User: The target is a BolA family transcriptional regulator from an unclassified Leptospira.

Target sequence: MRTTRIKNLLTDNFSPSKMEIIDFTNEHRGHSGQDGSDETHIRLHIGGEVFEDLTLLESHRRIQDCLKAEFASGLHALEIHILK

Starting minibinder: MKLEKIKNIRKKLKEFAEKYEGEGVNIVGTIIENLEFVFKLQLSEEAYKKHKKEFEKLKKEILKELKELKKEGVEIEVEEEPDMFEIAGKLKKQ

A model of the two together, with the target as the first chain:
């Protein structure tokens, strides 16, 4: 599952103190032409010490770099909420 | 009005991404309580080759809107590559 892979990647790279990963692909039914949920639309809530010294842009870029293989394999939309 | 302009920019980026879903077009974004935002649109090499003219037109349109927002006092940072467009900014509380 994509959410499990994302959870493992973000845990390994950021050691977050808070994390919630939500698949919202069904809110866009017919949007992607997907049959069922391939988890193409992900909302991420994440917090931890690593983000305390980063700008929002820096946090976005690091998270995106961490997940580049998921974007290459079908992740279409990522919504990021940094918990401080 | 400033926030509605930023929401409209997000809408344009999302509409482009939805139109080409499955062709290697990704969108990343956020909005937080202090009105900070990041939006990023990324195209695969194939998507860029196919849709380059439309993507460049979208960039020009949005850059014009961002220039007006900067005049209104919005902090805005733009990064672009041929196949990528990233906007980060912050509104001040009114």

All structures and binding outcomes here are computed, with no experiments behind them.

Is the binder with E21S, V28N, T30S and K40N stronger than the starting design?

Expert: No, it is predicted to be weaker. Binder V28, on the first strand, nestles against target Q64, F71, L78 and I80. Asparagine hydrogen-bonds to Q64 but loses I80, and probably suits this largely greasy patch poorly. Binder S30 gives up threonine's packing, and N40 loses lysine's hydrogen bond to target Q64. The starting design remains the incumbent.

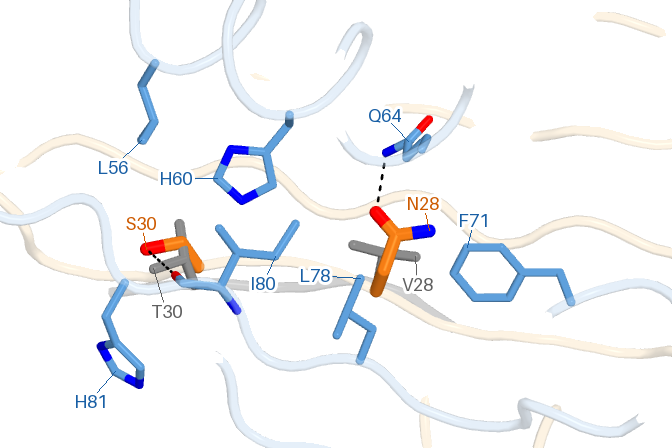
V28N and T30S are shown near target H60, Q64, F71 and I80, with old side chains gray, new ones orange and target residues blue. Only one of the repeated predictions is pictured each time, with dashes for its possible hydrogen bonds; the text follows the consensus of the predictions, so the two can differ.

User: True or false: the design with R10E, V28A, V38I and A88I binds about as well as the incumbent?

Expert: False; it is predicted to bind worse. R10E removes a salt bridge from the binder's first helix to target E79, and the small A28 only grazes the patch valine covers. Binder I38 and I88 keep their predecessors' contacts. Lost charge pairing and thinner packing plausibly outweigh new contacts farther along the first strand.

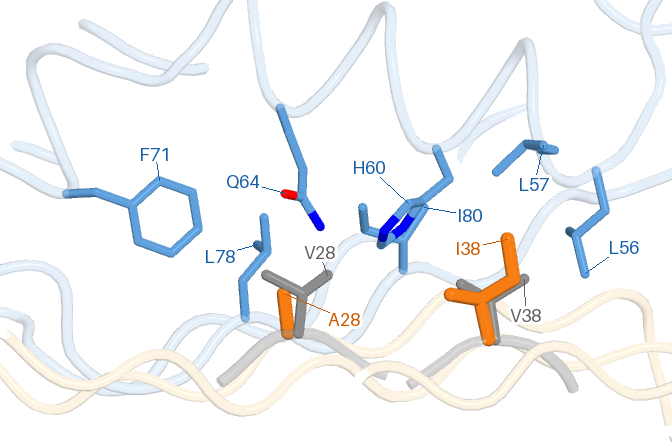
V28A and V38I are shown with target L56, L57, F71 and L78.

User: Do E21A, F37L and V38E leave binding intact?

Expert: No, they severely impair predicted binding. Binder V38, on the second strand, rests against L56, L57 and H60 of a target helix. Glutamate keeps these neighbors and hydrogen-bonds to H60, but placing a charge beside leucines is probably costly. Binder K40 also loses its bond to target Q64, while the other mutated positions keep their contacts.

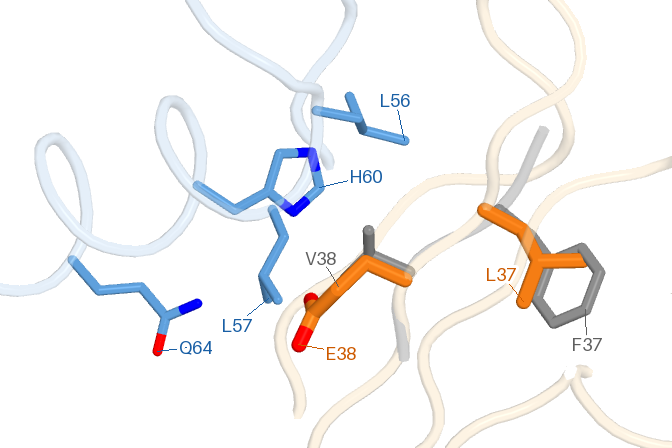
V38E and F37L are shown with target L56, L57 and H60.

User: What do E21N, V28Y, T30F and V38Y do to affinity?

Expert: They reduce predicted affinity. Binder T30 touches target L56 and H60 and bonds to the I80 backbone; phenylalanine lies against target A77, L78 and E79 instead. Binder Y28 loses target L78 and I80, although Y38 gains a hydrogen bond to target Q64. Together, the rings may be too bulky.

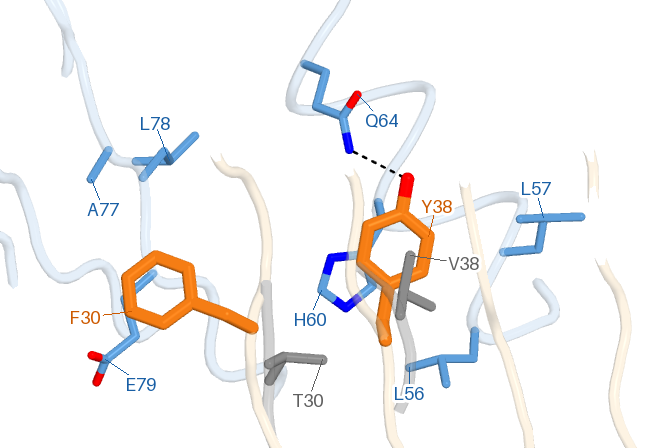
T30F and V38Y are shown with target L56, H60, Q64 and L78.

User: Sort the design with R10N, E21S and A88L: stronger, weaker or unchanged?

Expert: Weaker, by prediction. Binder N10 cannot keep the salt bridge to target E79, and both L88 and E86 on the fourth strand lose packing against target L57. Binder S21 still meets target H76, so those losses seem the likelier causes.

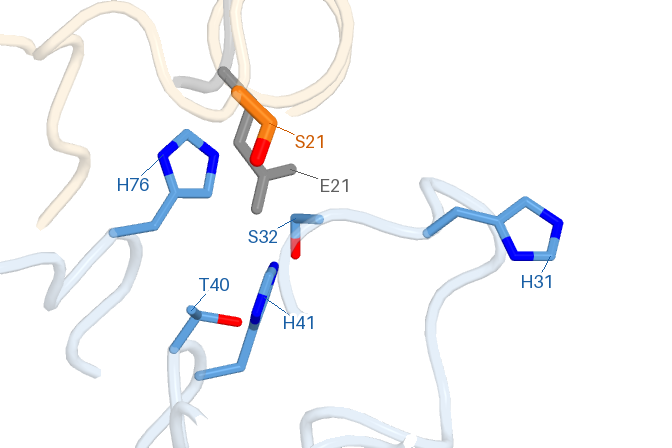
E21S is shown with target H31, T40, H41 and H76.

User: Are G29I, T30S and Q42I harmful or helpful?

Expert: Helpful, the predictions suggest. Binder I29 keeps glycine's backbone hydrogen bonds to target L78 and I80 and adds side-chain contact with target E79. Isoleucine favors strands, so it may steady this pairing, which now extends to binder I31. Binder S30 trades threonine's contacts with target I80 for a hydrogen bond to H60, while binder I42 only brushes target Q64. No mutation can be credited alone, and all three carry forward in the new incumbent.

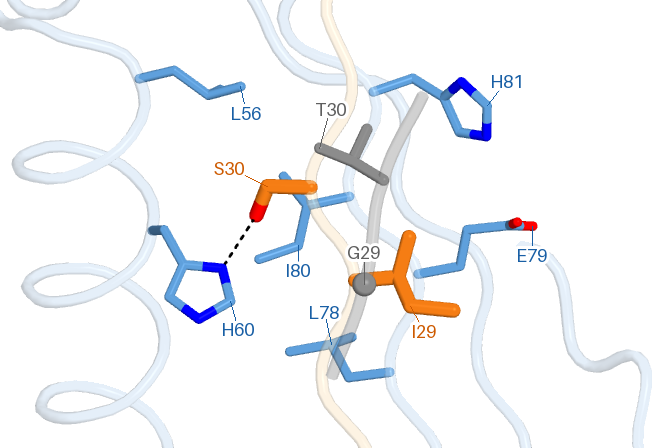
T30S and G29I are shown with target H60, L78, E79 and I80.

User: Is the design with A17H, E21S, S30M and I32W stronger than this incumbent?

Expert: No, it is predicted to be far weaker. Binder M30 touches more of the target but cannot keep serine's bond to H60. Hydrogen bonds also vanish between binder position 21 and target T40, binder E18 and target H41, and binder V25 and target H76. Binder W32 reaches nothing new. Extra bulk apparently fails to repay these polar losses.

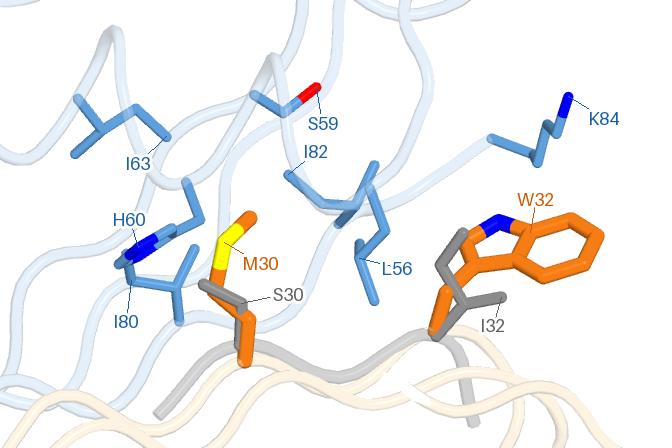
S30M and I32W are shown with target L56, H60, I82 and K84.

User: True or false: F37W, V38A and E86P leave binding about equal?

Expert: False; modelled binding is far worse. Shrinking binder V38 abandons target L56 and L57, while P86 loses glutamate's contact with target L57 and salt bridge to R61. Proline may also distort the fourth strand. Binder position 37 stays marginal to the interface.

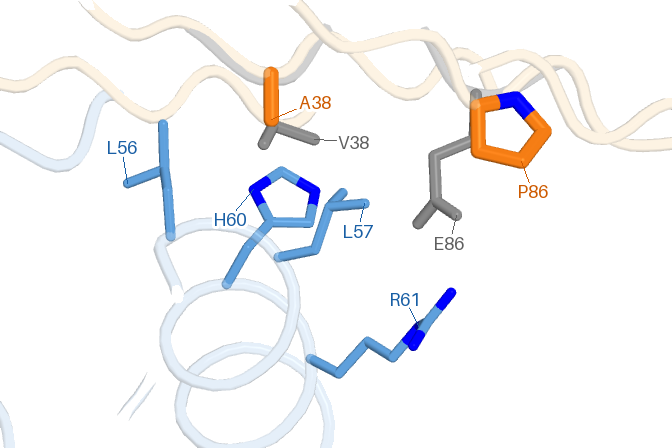
V38A and E86P are shown with target L56, L57, H60 and R61.

User: Does binding survive Y20R, V28I, K40T and A88S?

Expert: Yes, and it is predicted to improve. Binder I28 meets the same target residues as valine, H60, Q64, F71 and L78, and may fill the space more snugly. Binder T40 hydrogen-bonds to target H60, replacing lysine's bond to Q64. Binder R20 and S88 make only glancing contact. Their separate effects are unknown, and all four join the incumbent.

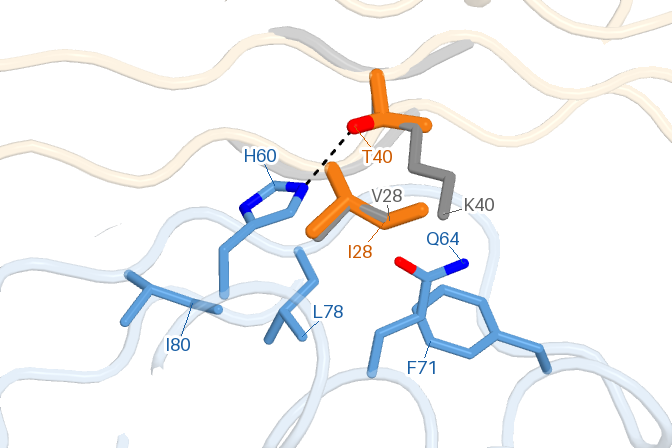
V28I and K40T are shown with target H60, Q64, F71 and L78.

User: How do I28V, E36D and T40M affect affinity?

Expert: They lower computed affinity. Binder M40 lies along target H60, R61 and Q64 but loses threonine's hydrogen bond to H60, and binder S30 loses its own as well. Binder V28 exchanges target H60 for I80, while D36 remains peripheral. A looser hold on that histidine is a plausible cause.

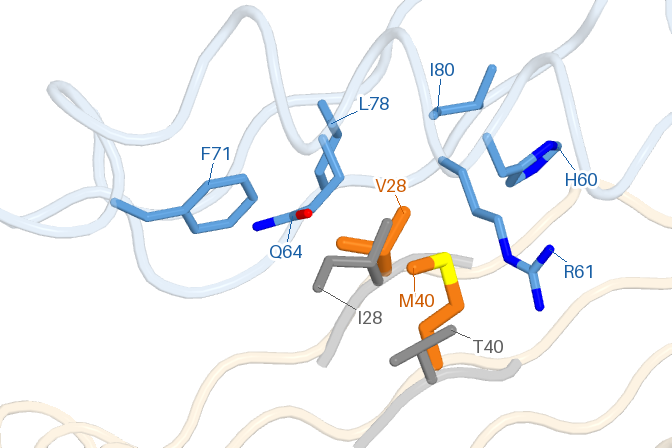
I28V and T40M are shown with target H60, R61, Q64 and I80.

User: Where does the design with A17L, E21D and N26M belong: stronger, weaker or no change?

Expert: No change is predicted. Binder D21 bonds to target H76 but loses glutamate's links to target R29 and T40. Binder L17 loses a backbone bond to target H76, and M26 keeps target F71 while shedding asparagine's hydrogen bonds. The contacts do not explain why these losses are tolerated. The incumbent stays.

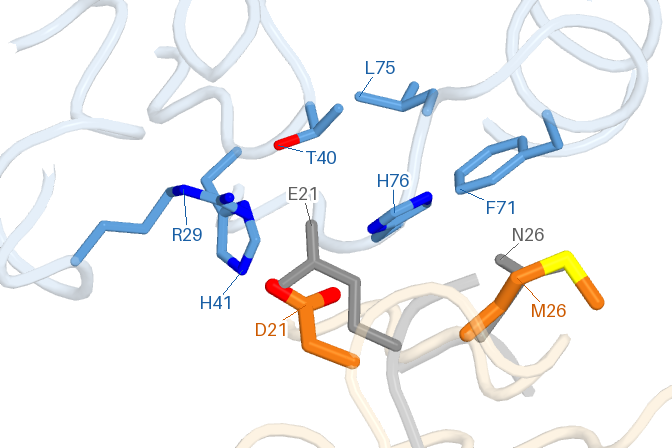
E21D and N26M are shown with target R29, T40, F71 and H76.

User: Do A17N, V25N, I28L and I29N help or harm?

Expert: They harm predicted binding. Binder N29 loses the backbone pairing with target L78 and I80, and L28 retains only a faint touch on target L78. Binder N17 gains bonds to target H76, while N25 loses its link. Replacing beta-branched residues, whose side chains fork near the backbone, may loosen the first strand.

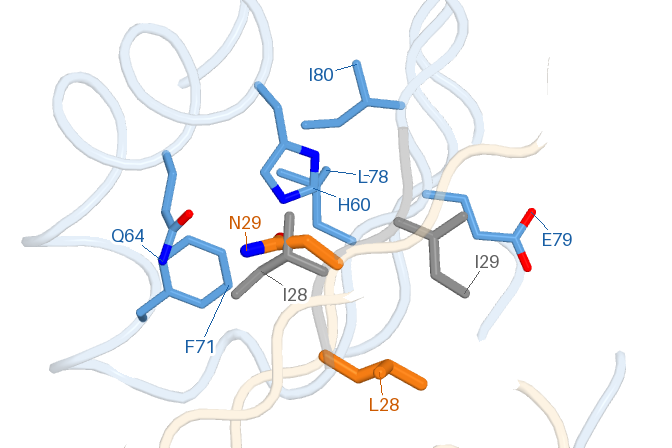
I28L and I29N are shown with target F71, L78, E79 and I80.

User: Do K14R, E18Q and E86R make a stronger binder than the incumbent?

Expert: No, a weaker one is predicted. E86R replaces a salt bridge to target R61 with a nearby positive charge, probably repulsive despite a new bond to target Q64. On the binder's first helix, R14 loses lysine's salt bridge to target E79, and Q18 loses glutamate's bonds to target H28 and H41. Any of these could contribute.

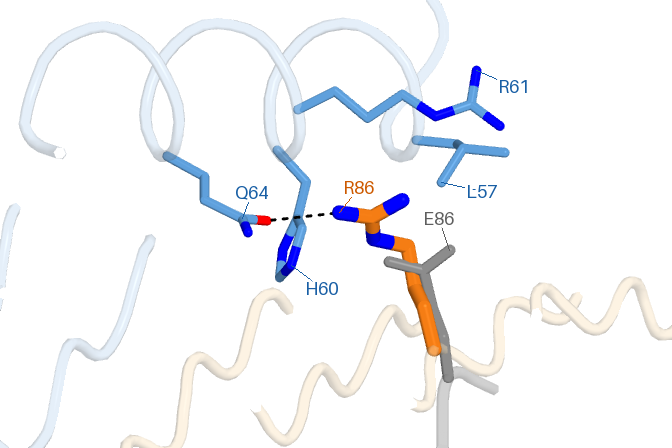
E86R is shown with target L57, H60, R61 and Q64.

User: True or false: the binder with E21D, I28F, I32E and E79V roughly matches the incumbent?

Expert: False; it is expected to bind far worse. Binder F28 loses target H60 and L78, suggesting the ring fits poorly. Mutating the binder's own E79, on its third strand, removes a salt bridge to target R61, and E32 brings a charge beside target L56. Binder D21 keeps the bridge to target R29.

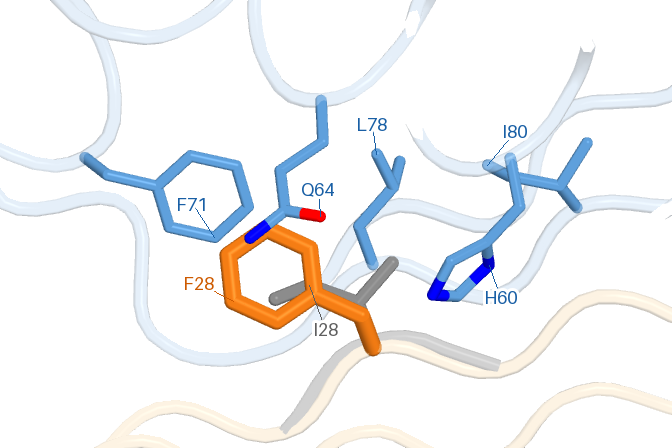
I28F is shown with target H60, Q64, F71 and L78.

User: Do I28V, I29G and E81D preserve binding?

Expert: No, predicted binding falls sharply. Binder G29 keeps its backbone bonds but has no side chain to meet target E79. Farther along, binder I31 unpairs from target I82, and I32 leaves target K84, so glycine's flexibility may fray the strand. Binder V28 keeps the same partners, and position 81 makes no lasting contact either way.

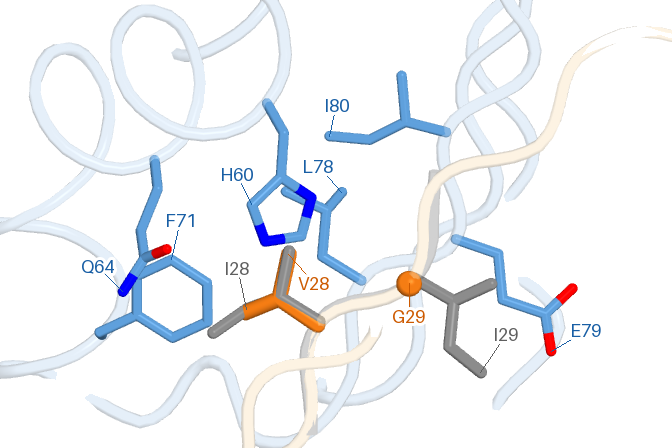
I28V and I29G are shown with target F71, L78, E79 and I80.

User: What happens to affinity with S30G, I31T and E36P?

Expert: Modelled affinity drops greatly. Binder G30 loses serine's hydrogen bond to target H60, T31 loses backbone pairing with target I82, and neighboring I32 comes away from target L56 and K84. Binder P36 gains packing against target L56, but glycine and proline both tend to destabilize strands, which may explain the losses.

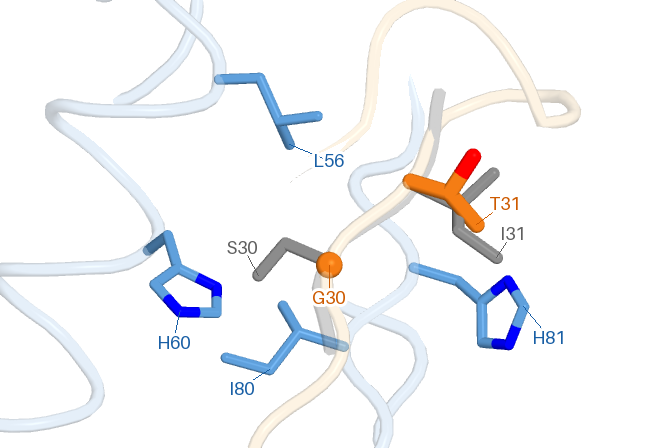
I31T and S30G are shown with target L56, H60, I80 and H81.

User: Which design is best overall, and what does this target want?

Expert: The best carries Y20R, V28I, G29I, T30S, K40T, Q42I and A88S. It is predicted to bind far better than the start, with a confidently modelled interface.

Final sequence: MKLEKIKNIRKKLKEFAEKREGEGVNIIISIIENLEFVFTLILSEEAYKKHKKEFEKLKKEILKELKELKKEGVEIEVEEEPDMFEISGKLKKQ

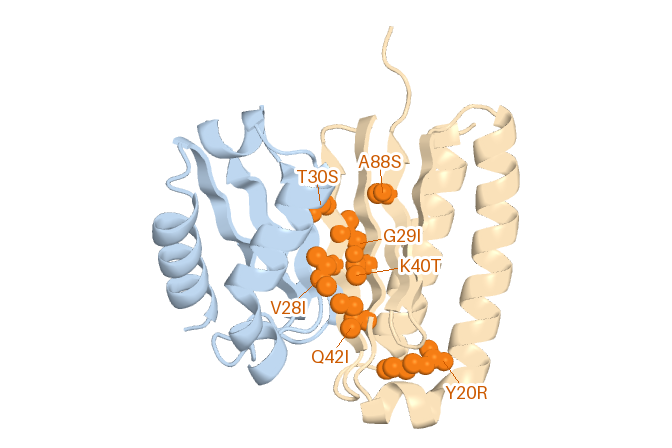
The final complex is shown with the target pale blue, the binder pale orange and side chains that differ from the start as orange spheres.

The predictions favor a binder strand whose positions 27, 29 and 31 pair with the target backbone from H76 to I82. Isoleucine suits these positions, as it does 28, facing target F71 and L78, and 32, beside target L56. They also favor a compact hydrophobic V38 against target L56 and L57, and small hydroxyl side chains at binder 30 and 40 to bond with target H60.

Around this core, the preferred arrangement sets binder E79 and E86 against target R61, binder K14 against target E79, and binder E18 against target H28 and H41. Binder positions 17, 21 and 26 appear more forgiving.

Because the mutations come in groups, each preference is an inference. The predictions disfavor designs with glycine or proline in the interface strands, aromatic, polar or very small residues at binder 28, bulk at 30, a charge or alanine at 38, and a positive charge facing target R61.